The site on this target, a cyclic-phosphate processing receiver domain-containing protein from Mycobacteriales, posed a problem of recognition without charged side chains. A binder had to fit a mixture of aliphatic groups, glycines and small polar groups spread over helix, strand and loops. All structures and binding outcomes described here came from computation, not measurement.

Target sequence: MKLFVDDERPAPPGWTLVKTAAAALAVMNGIRLSGTVLDTLSLDHDLGTSIATYEDETTRPIMMWMCEHDWWPHQLYVHTANPWGQDWLVGMARRYAPAGTLRGYGSNFWGTCTVDDIERHSA

Starting minibinder, 63 residues: MSKREVAKELIELFEQGPAEEFEKVFKAFRKRYPDQFSEEEFKYLEKLAEVLKEQRKEEEENQ

Structure prediction before any mutation:
């Protein structure tokens, strides 16, 4: 599965779209229960405002869940135009994800970094 | 069958079945394996299957 988490943009062809952190976590928990692997995950940062809570939602709970369970996709991307959100998500992935997990990030999906660029910038 | 193998079989059934039969398939699965998973775990598996079916429908429409 290639999972795209975004409340506004359509997923690329062949990707599965979810629009909330809760939906993403339910899917990821289901994959973990089956013992299969999430091939690719791409995270926006900002998911809009919850009608139920009136709070702004982000993908940060998804990142925290991955860190807490030490459970990662084979490939991780961050596709956000929010530089603050990008820095946070990328920083968490660089610190806690296995080497080679983070594949790219930027406002244009996969257009800003290569695996080699990521590895050279990761200490 | 292990818990993991049972979960994988369910997901495969959801991927292959028509979307209109989703609740029927899931209800039959819960009846067959009533103590295999918690209520929360059943909710996760149900959501995963819903998402997989939607992806499959979109892929078929793009052919």
């Amino acid at each position: 599965m290639k999972l795209f988490v975004d409340d506004e943009r359509p997923a690329p062809p062949g990707w599965t779209l979810v629009k909330t952190a809760a939906a993403a976590l339910a899917v990821m928990n289901g994959i973990r229960l089956s013992g299969t692997v999430l091939d690719t995950l791409s995270l926006d940062h900002d998911l809009g405002t919850s009608i139920a809570t009136y709070e702004d939602e982000t993908t940060r709970p998804i990142m925290m869940w991955m860190c807490e369970h030490d459970w990662w996709p084979h490939q991780l991307y961050v596709h956000t135009a929010n530089p603050w959100g990008q820095d946070w998500l990328v920083g968490m992935a660089r610190r806690y994800a296995p080497a080679g997990t983070l594949r790219g990030y930027g406002s244009n999906f996969w257009g800003t970094c290569t695996v080699d660029d990521i590895e050279r910038h990761s200490a | 069958m292990s818990k993991r193998e049972v979960a994988k079989e369910l997901i495969e059934l959801f991927e292959q079945g028509p979307a209109e039969e989703f609740e029927k398939v899931f209800k039959a699965f819960r009846k067959r394996y009533p103590d295999q998973f918690s209520e929360e775990e059943f909710k996760y598996l149900e959501k995963l299957a819903e998402v997989l079916k939607e992806q499959r429908k979109e892929e078929e429409e793009n052919q």

At the start, binder helix 3 lay along the target's helical stretch from A23 to L33 and also reached target T16 and M1. Binder helix 1 met target S34, G35 and T36. Each candidate was made from the working design, meaning the best one so far.

## Candidate 1: Y44→N + L48→N

Binder Y44 rested against target A26, N29 and L33, and binder L48 against target G30 and I31. Relative to the starting design, the two asparagines seemed to strongly disfavor predicted complex formation. No reliable pose emerged. Lost nonpolar surface was a plausible cause, though neither substitution was isolated.

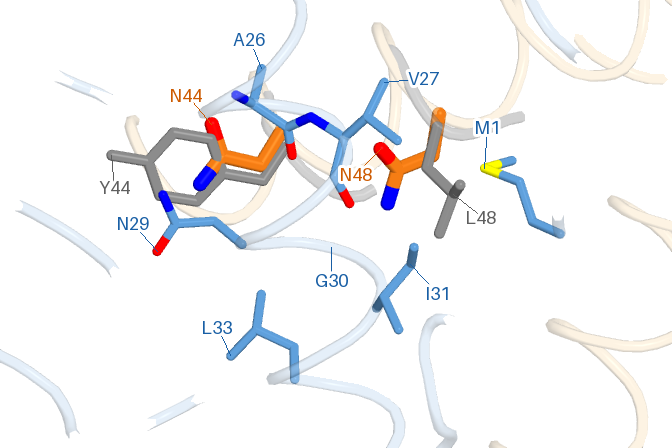
Y44→N + L48→N overlaid on the earlier pose near target A26, G30, I31 and L33, with old side chains gray, new ones orange and target residues blue. Throughout, dashed lines are the polar contacts of just the one model drawn; the text goes by what most predictions agree on, which may be fewer bonds.

## Candidate 2: R4→Q + Y44→D

Binder R4 touched target S34 and G35, while binder Y44 covered target A26, N29 and L33. This pair was predicted to come out ahead, and it became the working design. Q4 kept the arginine's contacts. D44 gave up target L33 but hydrogen-bonded to target N29, and binder L45 gained target G30. A short carboxylate may have suited the target's amide and let the helices settle closer, although either substitution could have supplied the gain.

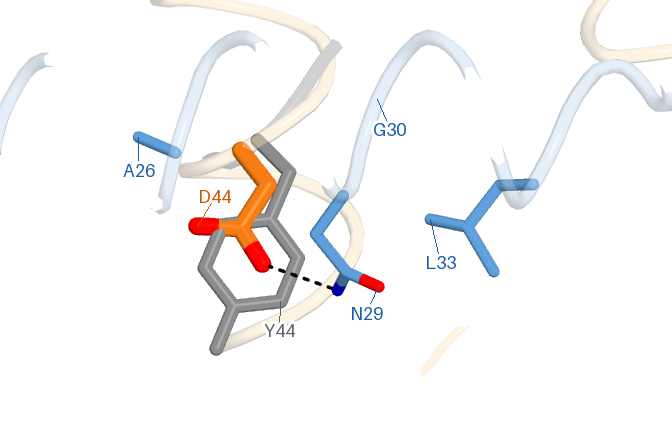
Y44→D beside target A26, N29, G30 and L33.

## Candidate 3: L48→F

Binder L48 now sat against target V27, G30 and I31. With phenylalanine there, the modelled result was a loss of binding. The ring kept all three contacts and added target M1, so touching more was not enough. A rigid aromatic group probably fitted this patch less comfortably than leucine.

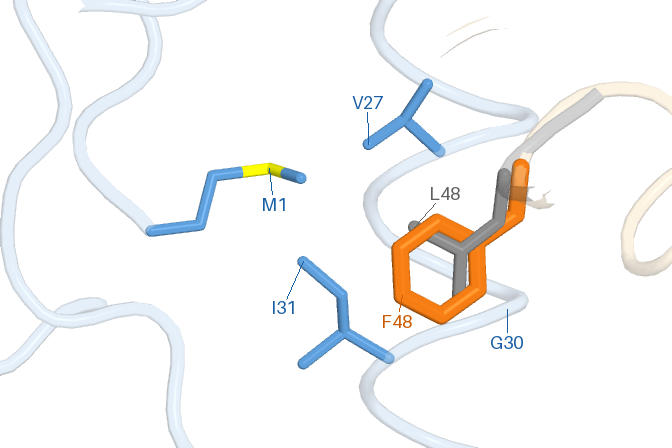
L48→F among target M1, V27, G30 and I31.

## Candidate 4: I11→H + Q55→N

Binder I11, in helix 1, grazed target G30 and S34, and binder Q55, in helix 3, hydrogen-bonded to target T16. The substitutions appeared to disfavor the computed complex. N55 kept the bond and H11 reached target T36, but binder Q4 lost target S34. The polar imidazole may have displaced helix 1, or the shorter amide may have bonded less well.

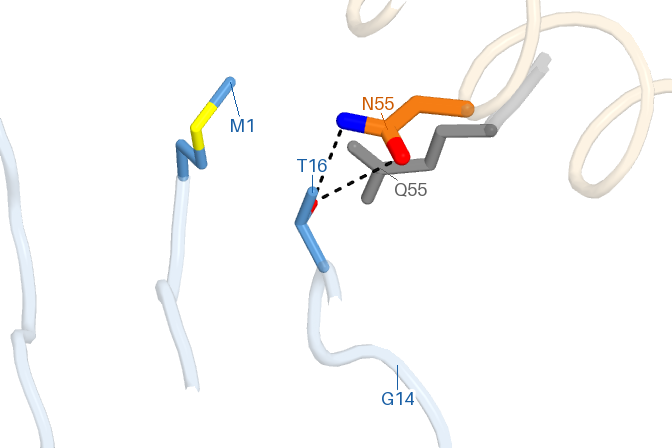
Q55→N near target M1, G14 and T16.

## Candidate 5: D44→L + V51→Y

Binder D44 contacted target A26 and hydrogen-bonded to target N29, while binder V51 touched target V27. The candidate was expected to fall far behind the working design, and it could not be placed with confidence. Leucine's side chain could not make the hydrogen bond, and tyrosine may have overfilled the valine's space.

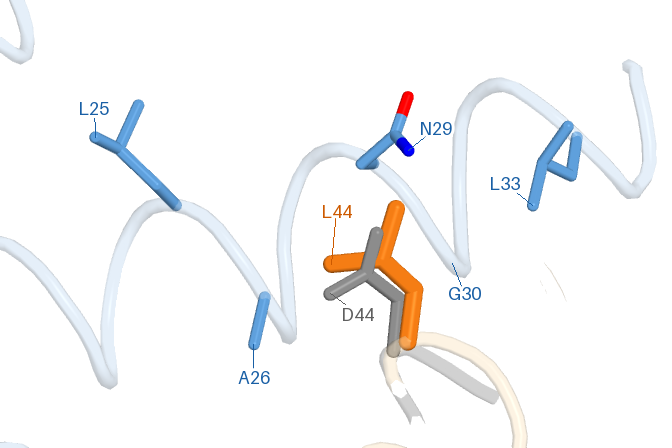
D44→L overlaid on the earlier pose near target A26, N29 and L33.

## Candidate 6: Q4→I

Binder Q4 lay against target S34 and G35, where helix gave way to loop. Taking on isoleucine weakened predicted binding. I4 only brushed target L33, S34 and G35, suggesting that a short, branched hydrocarbon followed this polar turn less well than a longer, flexible amide.

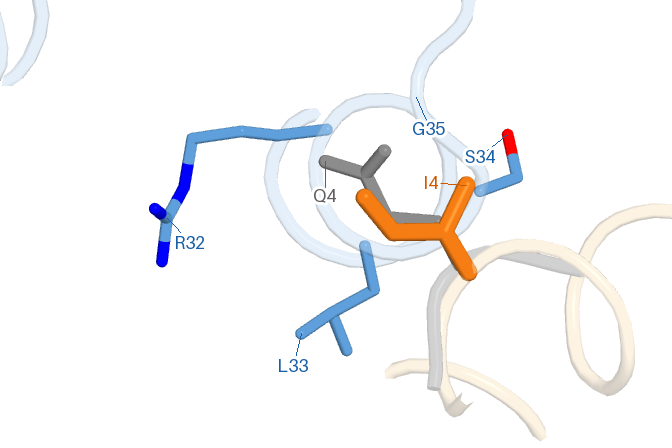
Q4→I beside target L33, S34 and G35.

## Candidate 7: K3→V

Binder K3, early in helix 1, made only glancing contact with target L33. Valine seemed to strongly disfavor the modelled complex. It kept that light touch, but the pose shifted: binder D44 lost its packing against target A26 and N29, and binder L45 left target G30. Valine's lower helix propensity may have disturbed how both helices were presented.

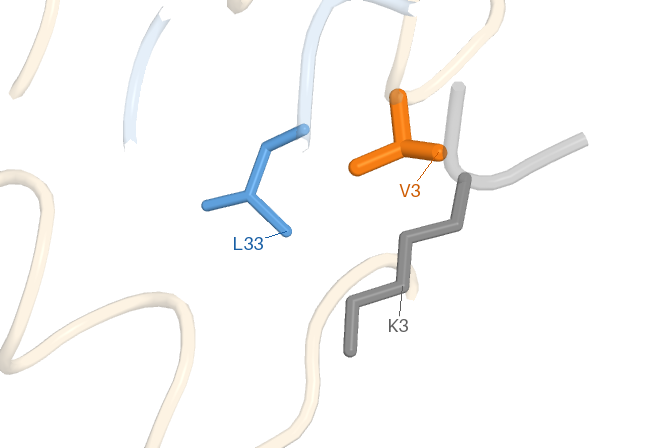
K3→V next to target L33.

## Candidate 8: I11→L

Binder I11 just reached target G30 and S34. Its isomer leucine was predicted to come out ahead and was carried forward. L11 settled properly against target S34. Moving the branch point one carbon away from the backbone probably improved the fit while keeping the position nonpolar.

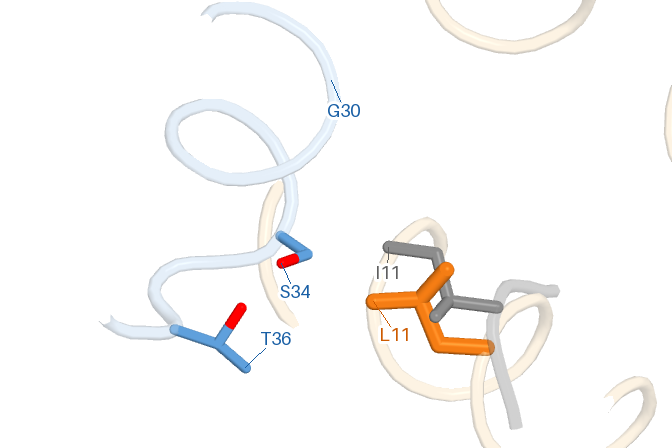
I11→L near target G30, S34 and T36.

## Candidate 9: Q4→N + E41→I

Binder Q4 met target S34 and G35, and binder E41, in helix 3, leaned on target L33. The computed result of changing both was a large loss of binding, with no dependable pose. Asparagine may have been too short for the turn, or isoleucine too bulky near the backbone.

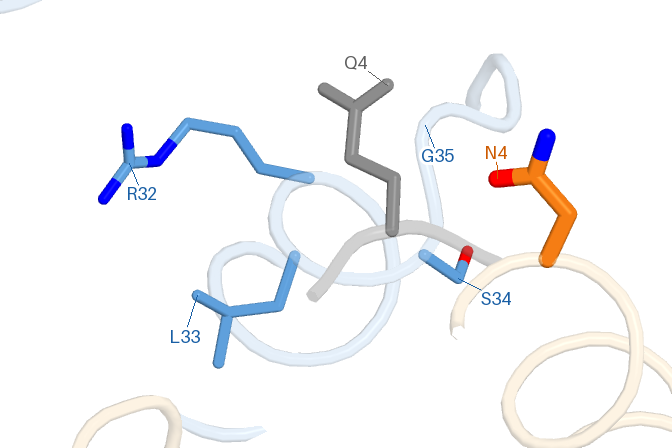
Q4→N overlaid on the earlier pose near target S34 and G35.

## Candidate 10: K43→A

Binder K43, in helix 3, had no lasting contact with the target. Alanine seemed to leave predicted complex formation about the same and was not kept. It made no steady contact either, consistent with a position outside the interface.

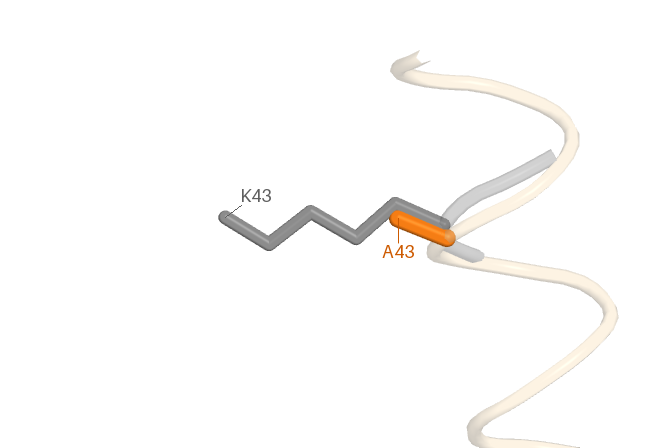
K43→A, with no target residue near enough to draw.

## Candidate 11: E12→D

Binder E12, in helix 1, lacked a steady partner on the target. Aspartate was expected to finish roughly level with the working design, which stayed unchanged. D12 also remained unengaged, so shortening the side chain while keeping its charge probably mattered little.

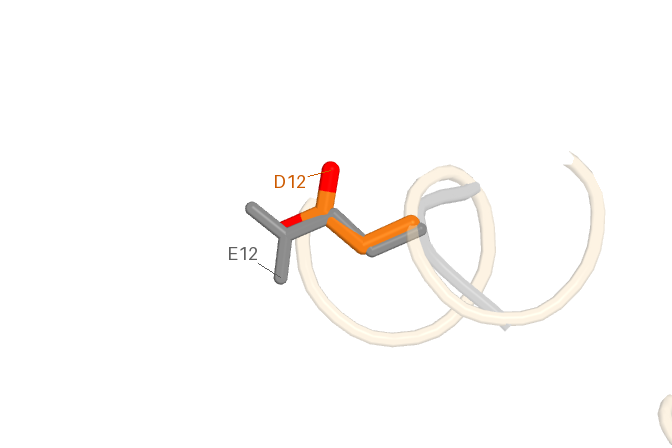
E12→D, with no target residue within drawing range.

## Candidate 12: K47→E

Binder K47, in helix 3, lay across target A23 and A26. Reversing its charge reduced modelled binding. E47 retained only target A26, and binder L52 lost target M1. Because alanines cannot form salt bridges, lysine's long hydrocarbon stem may have been the useful feature, though a charge effect remained possible.

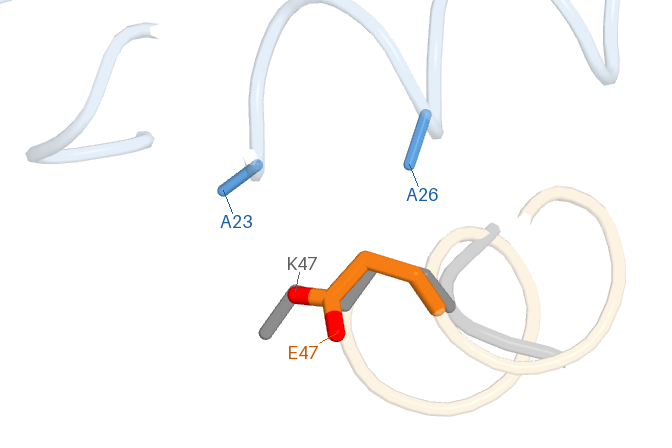
K47→E beside target A23 and A26.

## Candidate 13: E41→L + L52→W

Binder E41 touched target L33, and binder L52, three turns along the helix, touched target M1. Together the substitutions appeared to strongly disfavor the predicted complex, and no trustworthy pose was found. The large indole may have crowded the target, but no contacts were available to separate this from the loss of glutamate.

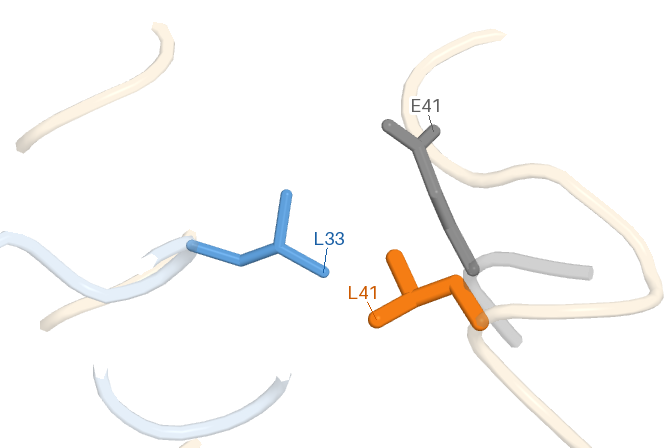
E41→L overlaid on the earlier pose near target L33.

## Candidate 14: V51→L + Q55→S

Binder V51 rested on target T16 and V27, and binder Q55 hydrogen-bonded to the same threonine. The pair was computed to land far behind the working design. L51 kept both contacts, whereas S55 made no steady one. Serine was probably too short to reach the strand, although leucine's extra bulk could also have contributed.

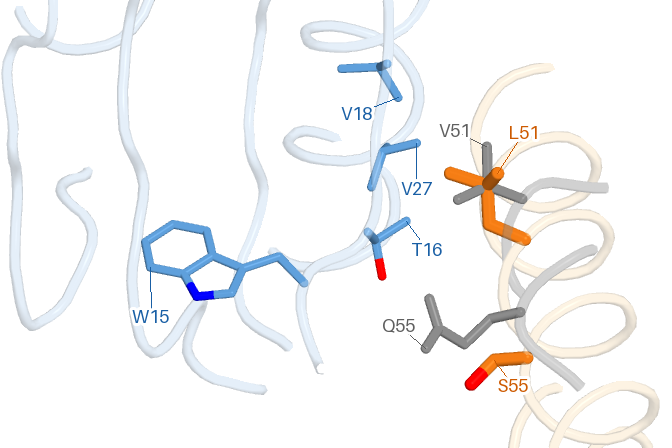
V51→L + Q55→S near target T16, V18 and V27.

## Candidate 15: K3→Y + A7→S

In helix 1, binder K3 skimmed target L33 and binder A7 sat against target S34. Adopting both substitutions brought a large predicted loss of binding and left the pose uncertain. Position 3 had already looked sensitive, and a hydroxyl at position 7 may have been costly to bury.

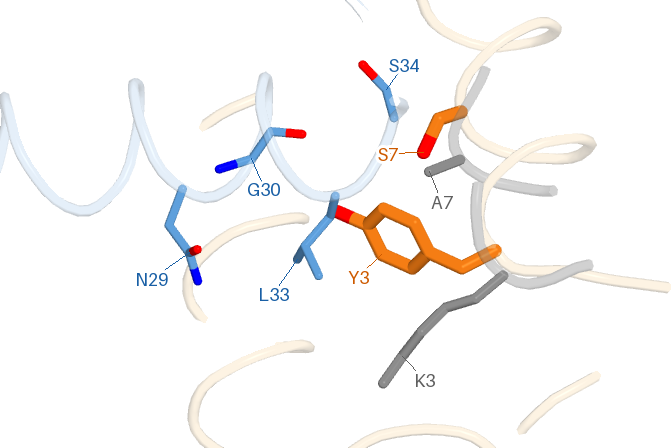
K3→Y + A7→S overlaid on the earlier pose near target L33 and S34.

## Candidate 16: A7→Q

Binder A7 offered just a methyl group to target S34. Glutamine seemed to strongly disfavor computed complex formation. Yet it touched target S34 and G35 and hydrogen-bonded to the backbone of target L33, while binder L10, L11 and F37 gained target S34, T36 and L33, respectively. Binder Q4 lost both its partners. The larger residue perhaps took Q4's place, but the contacts alone did not explain so large a drop.

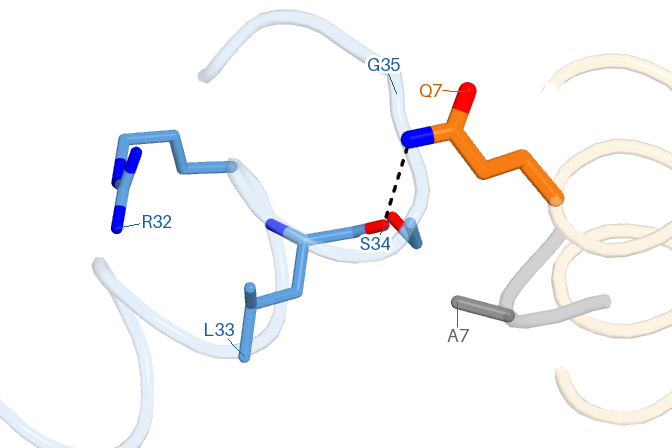
A7→Q beside target L33, S34 and G35.

## Candidate 17: L45→F + L48→E

Binder L45 covered target G30 and L33, and binder L48 covered target V27, G30 and I31. This candidate was predicted to trail far behind, with no convincing pose. Burying a carboxylate on a nonpolar patch was probably expensive, and the phenyl ring may have added crowding.

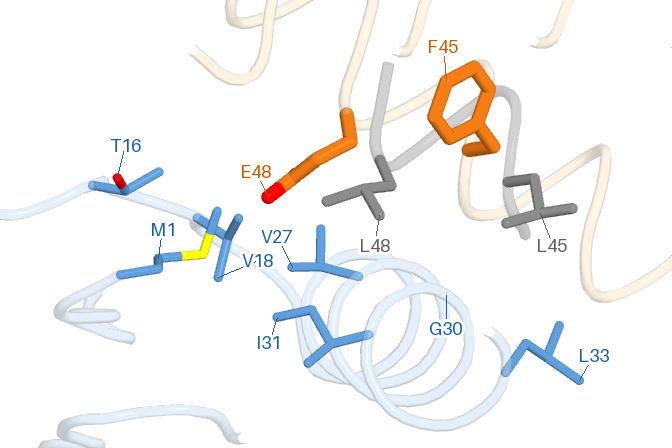
L45→F + L48→E overlaid on the earlier pose near target V27, G30, I31 and L33.

## Candidate 18: L45→Y + L48→I

The same two binder leucines converged on target G30. Replacing them with tyrosine and isoleucine caused a large loss of modelled binding, again without a settled pose. Glycine allows a very close approach, which may have left little room for a ring or for altered branching.

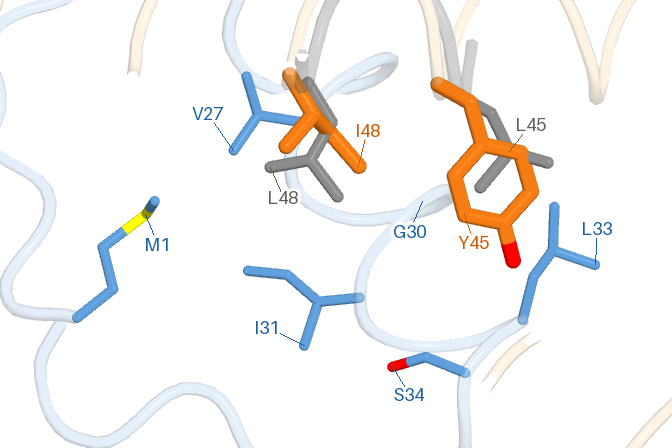
L45→Y + L48→I overlaid on the earlier pose near target V27, G30, I31 and L33.

## Candidate 19: F14→L

Binder F14, in helix 1, made no persistent contact with the target. Leucine seemed to favor predicted complex formation and joined the working design. L14 made no steady contact either, so direct contacts did not explain the gain. A smaller side chain may have adjusted the binder's own packing.

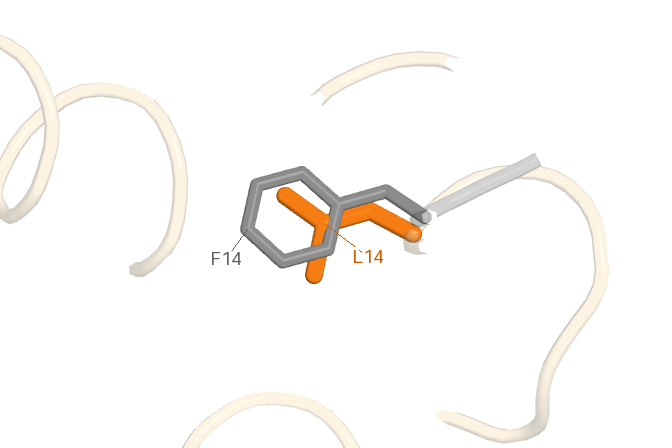
F14→L, with no target residue close enough to show.

## The final design and what the target favored

The best design was candidate 19, carrying R4→Q + I11→L + F14→L + Y44→D. It was predicted to bind far better than the start, with a confidently modelled interface.

Final sequence: MSKQEVAKELLELLEQGPAEEFEKVFKAFRKRYPDQFSEEEFKDLEKLAEVLKEQRKEEEENQ

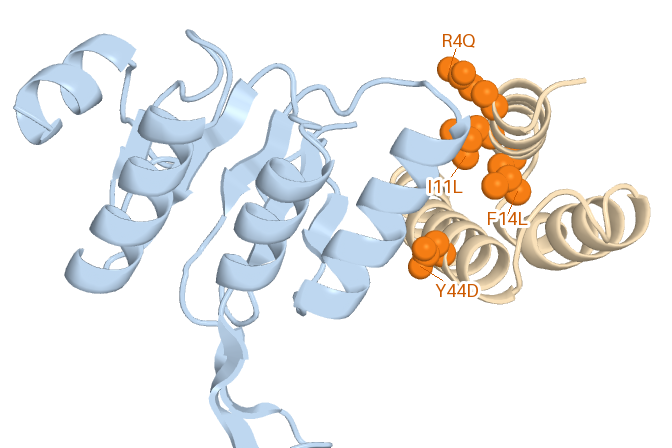
The whole final complex, with the target pale blue, the binder pale orange and side chains that differ from the start as orange spheres.

The predictions favored a closely fitted aliphatic center on binder helix 3: L45 and L48 around target G30, V51 against target T16, V18 and V27, and L52 against target M1. Hydrogen bonds flanked it, from binder D44 to target N29 and from binder Q55 to target T16. Charged residues contributed packing too, with binder E41 on target L33 and binder K47 across target A23 and A26. Many of these positions changed only in pairs, so their individual preferences remained tentative.

On binder helix 1, the predictions favored a flexible, polar Q4, a small A7 and a nonpolar L11 around target S34. They also preferred lysine at position 3 and leucine at position 14, despite little or no direct contact. They argued against aromatic rings in the aliphatic center, polar groups at binder position 48, bulk at 7, glutamate at 47 and shorter side chains at 55. Extra contacts did not reliably improve predicted binding, and fit appeared to matter more than side-chain size.